Side-chain edits in a minibinder for a T9SS sorting domain protein

The target was the T9SS type A sorting domain-containing protein from Aerophobetes bacterium.

Target sequence: MRADLKVGLPAVAPALESLIVYPNPFKAAAGHSYITFEALTKEVTIRIFTLSGELVRKVELPFQYSWNWDLKNEQGEDVARGIYLYLVTNEAGEMRRGKIAVL

Starting binder, 65 residues: SLSEEDLKKMKEFYRRNPELAEKYGLPVEEADEIFSGEMSEETEELMIMFVLDNWDAFEEMLEEN

Co-folded model of the target and the binder:
């Protein structure tokens, strides 16, 4: 019996090269509620830092195509207006970095 | 509002690059506002976008340490 009875496309992206992070800038006054990290692979870790390198938020996502950041830090507090840095890594050894503005 | 630490870095970038800031549309006439600590919400947003749009230069400044 063949083991190829699995059906459907993977629920995650095949590589982080397609990662998009939006909206950027984030503007609550424009009706934005989340910053979305989309086209994630399996086994992703997302880290968000201040410009000074302070960790704001860390999540581990074993099998998820997207993640919505609610603009809260590890203590559940709204983050200040500013520029934040993100690092997205996976167990395959891929890495994507970027920056986002919170207005 | 911006964190005090991040604001200090952005103000330093503005101070070092007045012609670039002027080209971006950050008001040079409001330099006193920017350094007085009485920055309006609108000016804060412009400062953030100024830094974002000139990120490579800003990052280079940060790496001088």
């Amino acid at each position: 019996m063949r083991a190829d009875l699995k059906v459907g496309l993977p629920a995650v992206a095949p590589a982080l090269e397609s990662l998009i992070v939006y909206p950027n800038p984030f503007k609550a006054a424009a009706g934005h509620s989340y910053i979305t990290f989309e086209a994630l692979t399996k086994e992703v870790t997302i880290r968000i830092f201040t410009l000074s390198g302070e960790l704001v938020r860390k999540v581990e996502l074993p099998f998820q195509y997207s993640w919505n950041w609610d603009l809260k830090n590890e203590q559940g507090e709204d983050v200040a207006r500013g520029i934040y840095l993100y690092l997205v890594t996976n167990e395959a050894g891929e890495m994507r970095r970027g920056k986002i503005a919170v207005l | 509002s911006l964190s005090e630490e991040d604001l200090k870095k952005m103000k330093e970038f503005y101070r070092r690059n007045p012609e670039l800031a002027e080209k971006y549309g950050l008001p040079v006439e409001e330099a006193d506002e920017i350094f007085s600590g009485e920055m309006s919400e609108e000016t804060e947003e412009l400062m953030i976008m100024f830094v974002l749009d000139n990120w490579d230069a800003f990052e280079e400044m940060l790496e001088e340490n």

Every structure and outcome described here reflects a computational prediction of the interface, not a laboratory measurement.

The first design carried M10Y in the binder's first helix, where methionine had rested against target I83. With tyrosine swapped in, the binder was predicted to bind much like the starting design, which remained the running best. Y10 packed against target L51 and hydrogen-bonded to the backbone of I83, apparently an even trade for the methionine contact.

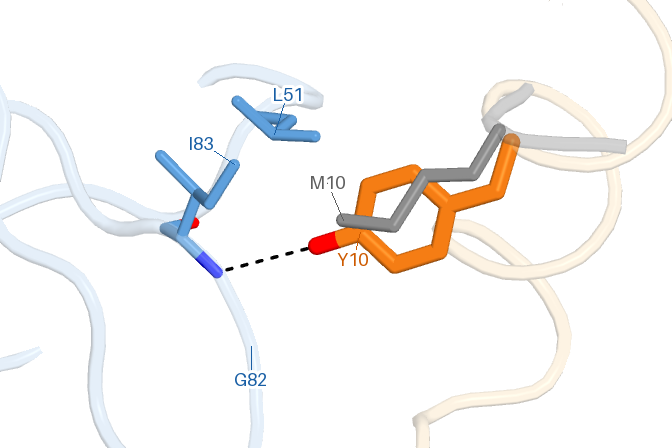
M10Y beside target L51, G82 and I83, with the old side chain in gray, the new one in orange and target residues in blue. Only one of the repeated predictions is pictured each time, with dashes for its possible hydrogen bonds; the text counts only contacts that most of the models share.

The next edit, D6V, replaced a first-helix aspartate that lay against target L51. The predicted verdict was weaker binding. No reliable pose emerged, so the cause was uncertain, although valine both removes a charge and is poorly suited to helices.

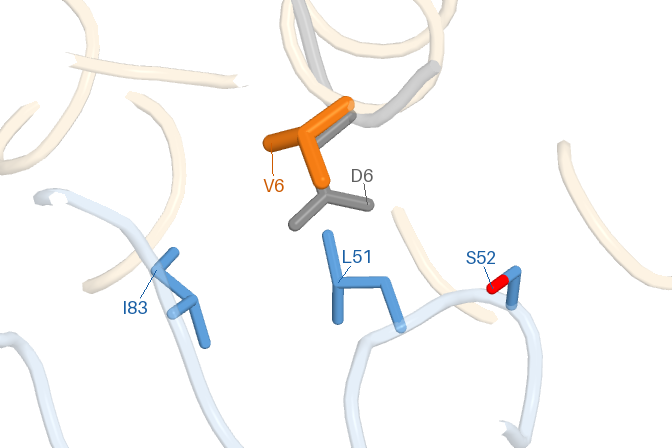
D6V, laid onto the earlier design's pose, near target L51, S52 and I83.

E41N, E44K and M49A were made together in the fourth helix. Both glutamates had formed salt bridges with target R81, and M49 had touched target P25 and L103. Under these edits, predicted affinity went down. The binder could not be placed with confidence. Losing the acids beside an arginine and shortening a hydrophobic side chain were both plausible causes.

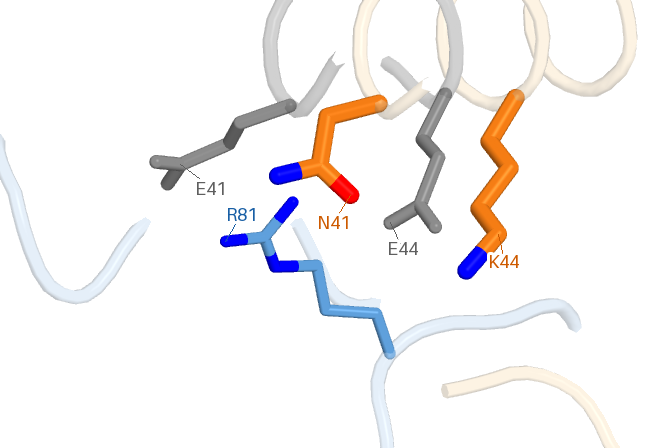
E41N and E44K near target R81.

Another design combined S3K, E44D and I48V. Binder S3 had grazed target A80 and R81, E44 had paired with R81, and I48 had lain across target R81, G82, I83 and L103. With these swapped in, the model gave a weaker binder. Its pose was uncertain. The shorter residues at 44 and 48 may have fallen short of their partners, but no edit could be singled out.

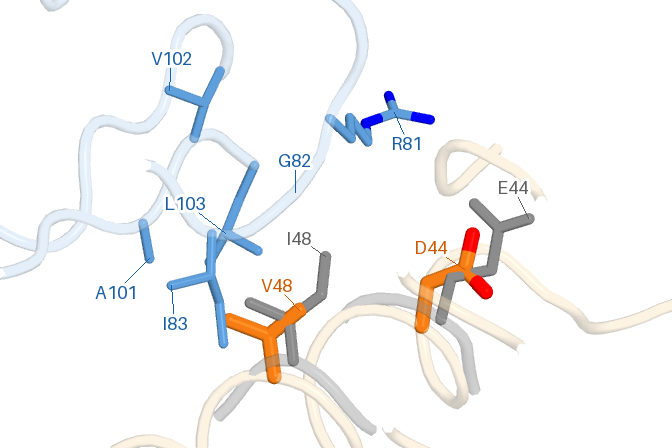
I48V and E44D with target R81, G82, I83 and L103.

L52Y changed a fourth-helix leucine that had packed against target K99. The prediction was far better binding, and this design became the running best. Y52 spread across target N24, I83, K99, I100 and A101, hydrogen-bonding to N24 and the K99 backbone, while binder E5 let go of target S52. The ring probably covered strand surface beyond the reach of leucine, with its hydroxyl adding a polar anchor.

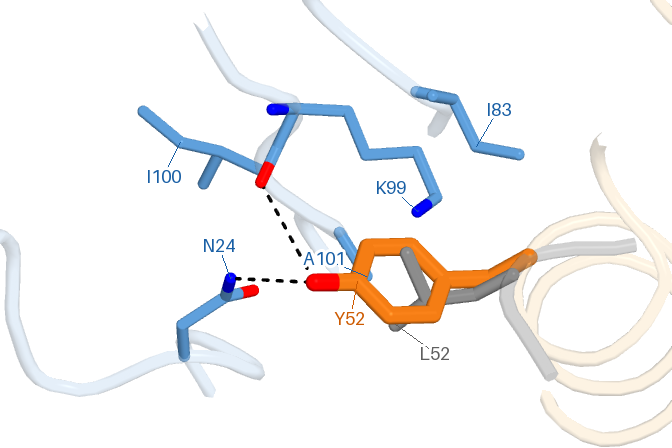
L52Y among target N24, I83, K99, I100 and A101.

With Y52 carried forward, S1F altered the binder's N-terminal serine, whose backbone had hydrogen-bonded to that of target R81. Under this edit, computed affinity fell. F1 found no lasting contact with the target. Since the lost bond involved only backbone atoms, the bulky ring may have acted by shifting the end of the chain.

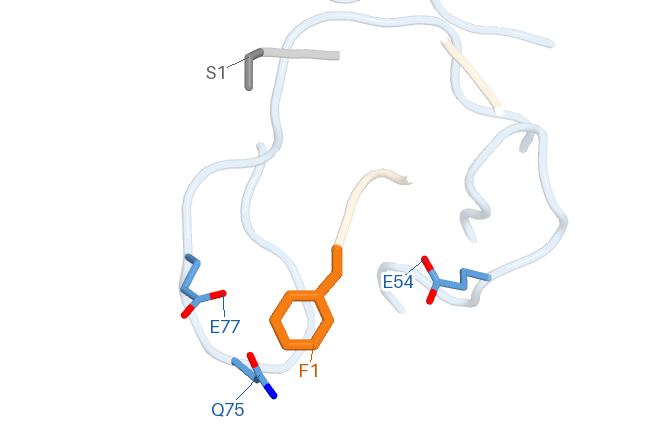
S1F near target E54, Q75 and E77, with the old binder laid onto the new pose.

E45Y replaced a fourth-helix glutamate that had leaned on target L103. With tyrosine there, the binder was predicted to end up far weaker. Y45 still met L103, but binder L2 left target R81, and binder Y52 lost both its contact with target I83 and its bond to the K99 backbone. The edit seemed to unsettle the binder well beyond its own site.

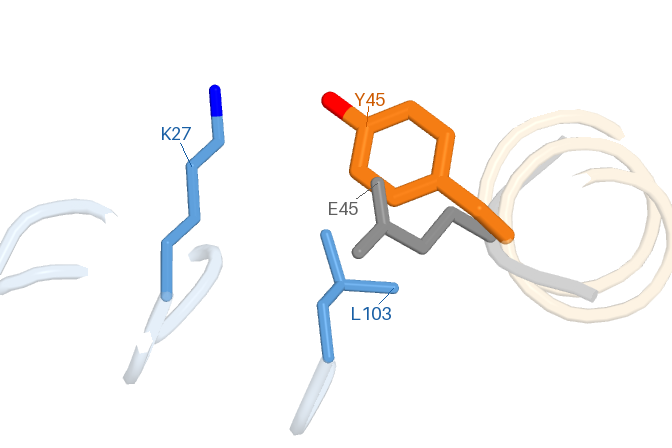
E45Y beside target K27 and L103.

S1W returned to the terminal serine and its backbone bond with target R81. The modelled result was far worse binding. W1 settled against target A80, but the bond was gone. As with phenylalanine, a large aromatic residue appeared to displace the terminus, and the new packing did not compensate.

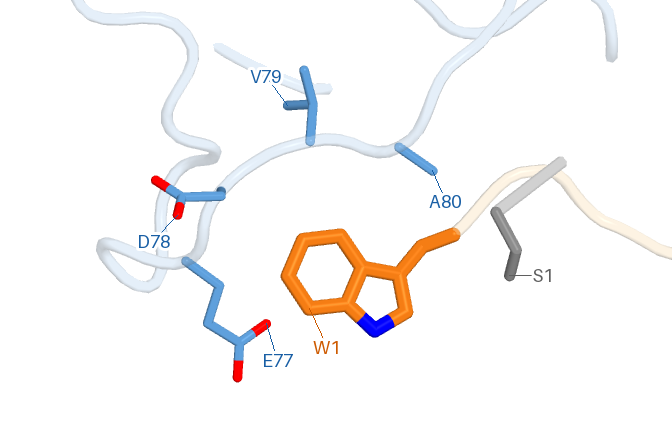
S1W near target E77, D78, V79 and A80, with the old binder laid onto the new pose.

A31V, M49E and Y52L were then combined. Binder A31, in the third helix, had no regular target partner, M49 had touched target P25 and L103, and Y52 had covered the patch around target K99. Under these edits, predicted affinity dropped steeply. No dependable pose was obtained. Reversing L52Y probably contributed, given its effect alone, and a charge at 49 may have suited the nonpolar surface poorly.

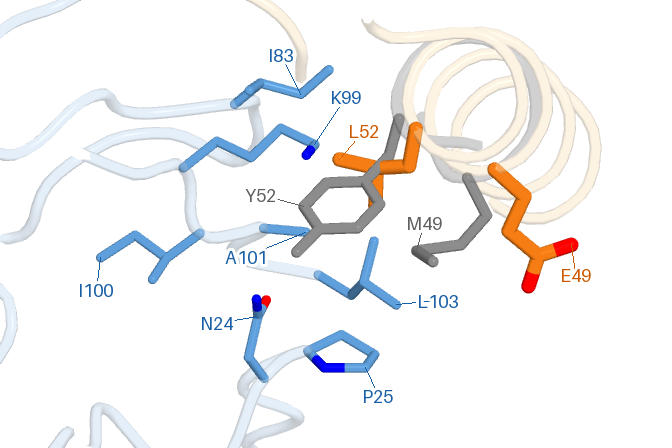
Y52L and M49E with target N24, P25, K99 and L103.

E45M again exchanged the glutamate resting on target L103. With methionine swapped in, the binder was expected to be weaker. M45 kept that contact and binder E5 regained target S52, but binder L2 lost target R81 and Y52 lost its bond to the target's K99 backbone. Tyrosine had caused these losses too, suggesting that an acid, perhaps favored by the nearby target R81, positioned the helix better than either uncharged residue.

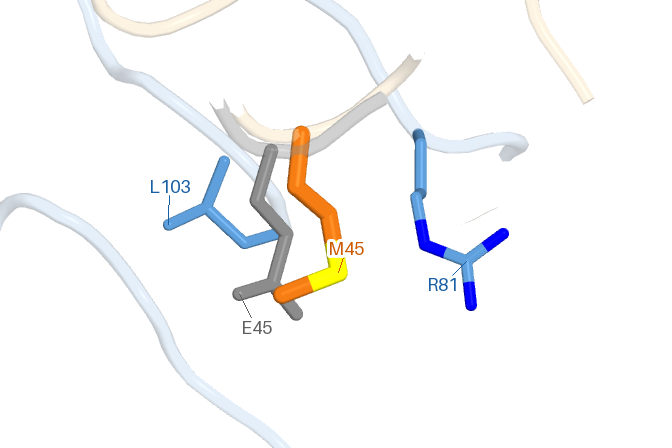
E45M beside target R81 and L103.

M49L altered the methionine spanning target P25 and L103. The computed verdict was worse binding. L49 reached only L103, while binder L2 and I48 parted from target R81 and I83, respectively. Branched leucine probably fitted this site less well than long, flexible methionine.

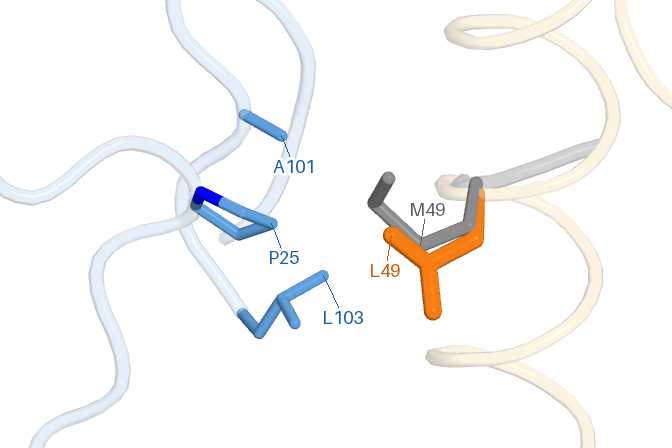
M49L with target P25, A101 and L103.

The following design joined L2H, E44K and E45Y. Binder L2, in the N-terminal loop, had packed on target R81, E44 had formed a salt bridge with it, and E45 had touched target L103. Under these edits, modelled affinity fell sharply. H2 turned to hydrogen-bond with target E54, K44 had no steady partner, and Y45 stayed on L103. Binder D6 gained bonds to the backbone of target L51 and S52, but Y52 slid toward target P25, losing I83, I100 and its K99 backbone bond. E45Y had been damaging alone, so the shares of the other edits were unclear.

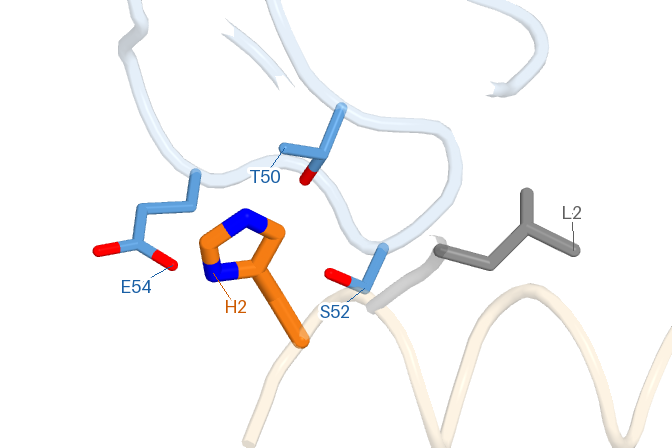
L2H near target T50, S52 and E54, with the old binder laid onto the new pose.

L2I, R15D and W55F came next. Binder L2 had touched target R81, R15 in the first helix had no lasting partner, and W55 in the fourth had packed against target L51, I83, L85 and K99. With these swapped in, the binder was predicted to be stronger, and it became the running best. I2 and F55 kept their predecessors' partners, and D15 stayed clear of the target. Binder E5 regained its hydrogen bond to target S52, while binder I48 and M49 lost target I83 and P25. These contacts did not clearly explain the gain.

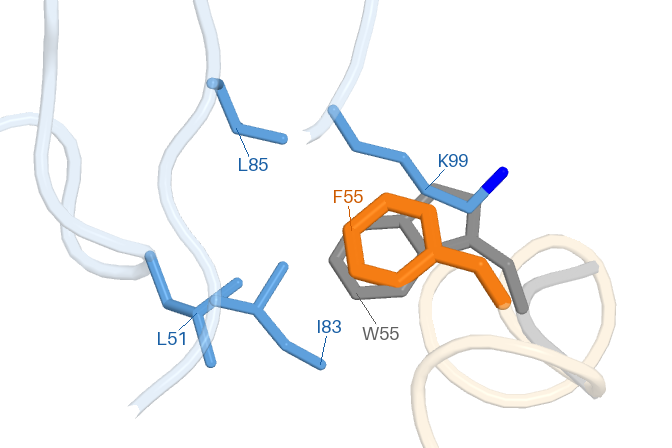
W55F among target L51, I83, L85 and K99.

On that background, E5K, E22R and L46K were introduced. Binder E5 had hydrogen-bonded to target S52 while sitting near the like charge of target E54, whereas E22 and L46 had no steady target contact. The prediction was better binding, and all three edits passed into the running best. K5 formed a salt bridge with E54, binder K9 came to rest on S52, and R22 and K46 stayed out of contact. Turning repulsion into attraction was the likeliest explanation, although E5K was not tested alone.

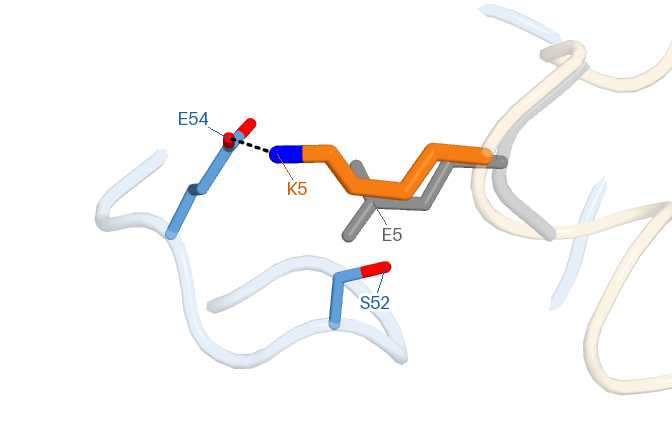
E5K beside target S52 and E54.

E41Y replaced a glutamate that both packed against target R81 and formed a salt bridge with it. Under this edit, predicted affinity held about steady, and the running best was retained. Y41 lay against R81 and hydrogen-bonded to it through its own backbone, which seemingly made up for the lost charge pair.

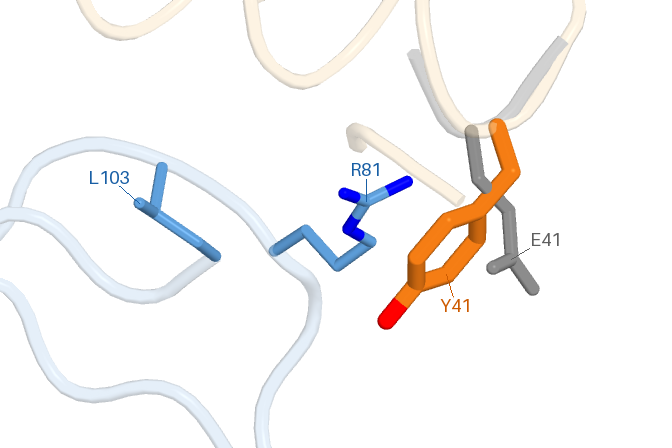
E41Y beside target R81 and L103.

K8R, M10Y and P27S were tried together. Of these binder residues, only M10 had held steady target contacts, with L51 and I83. With the three swapped in, the model indicated a weaker binder. Y10 again packed on L51 and bonded to the I83 backbone, while R8 and S27 stayed off the target. Binder F55 picked up target I83, and binder K9 lost target S52. M10Y had been neutral earlier, so either the changed background or the other edits, such as removing a loop proline, may have been responsible.

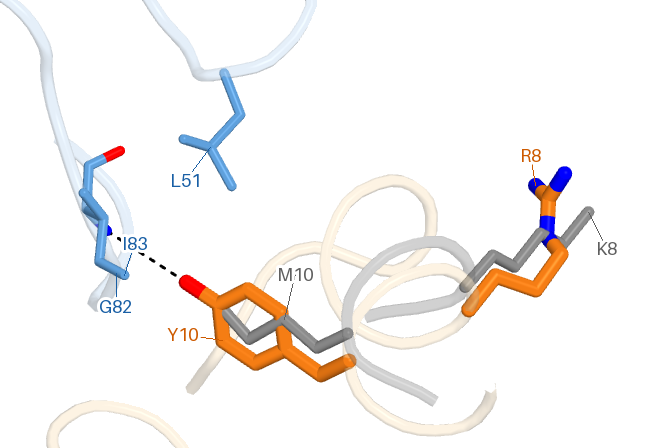
M10Y and K8R with target L51, G82 and I83.

K5Y exchanged the lysine paired with target E54. The predicted verdict was little difference, leaving the running best in place. Y5 packed against target L51 and S52, binder F55 gained target I83, and binder K9 left S52. Packing apparently substituted for the salt bridge, and tyrosine, like lysine, kept a negative charge away from E54.

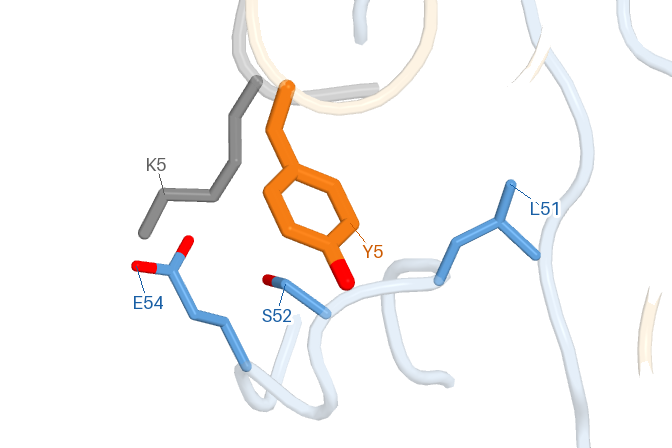
K5Y with target L51, S52 and E54.

M10Y was also combined with A57M and M61F. Binder M10 had touched target L51 and I83, while A57 and M61, late in the fourth helix, had no regular target partners. Under these edits, computed affinity went far down. Y10 kept both partners and bonded to the I83 backbone, and M57 and F61 remained out of contact. Binder E45 gained a salt bridge with target R81 and F55 reached target I83, while K9 lost target S52. The contacts did not account for so large a decline.

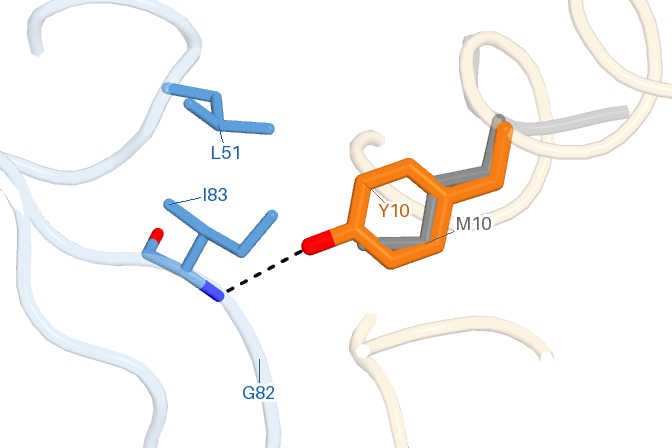
M10Y near target L51, G82 and I83.

The best design overall was the one produced by E5K, E22R and L46K, which also carried L52Y, L2I, R15D and W55F. It had a confidently modelled interface and was predicted to bind far better than the starting design.

Final sequence: SISEKDLKKMKEFYDRNPELARKYGLPVEEADEIFSGEMSEETEEKMIMFVYDNFDAFEEMLEEN

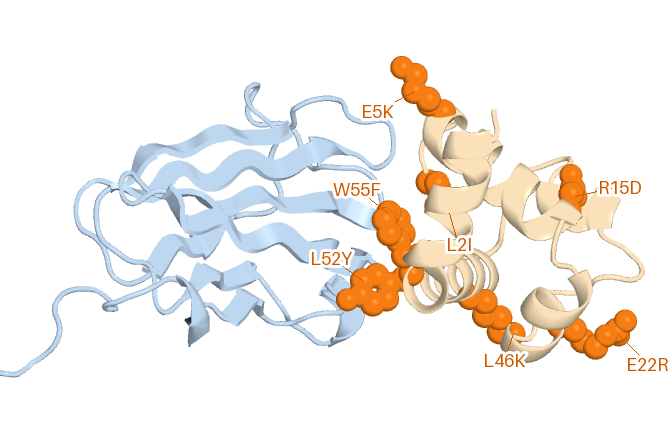
The final complex, with the target in pale blue, the binder in pale orange and side chains that differ from the start as orange spheres.

Taken together, the predictions favored a binder whose fourth helix covered the target's strands with hydrophobic and aromatic side chains. The clearest preference was for tyrosine at binder position 52, packing on target I83 and K99 to A101 and hydrogen-bonding to N24. Around it, binder I48 and M49 covered target G82, P25 and L103, V51 met target I83, and M10, F55 and F58 gathered around target L51.

At the edges, the predictions favored complementary charge. Target R81 was met by binder E41 and E44, with I2 packed alongside, though tyrosine served about equally at 41. Near target E54, lysine or tyrosine suited binder position 5. The changes to avoid were bulky aromatics at binder position 1, valine at 6, tyrosine or methionine at 45, and leucine at 49 or 52. Designs that altered E44 or shortened I48 also fared worse in prediction, though only in combination with other edits.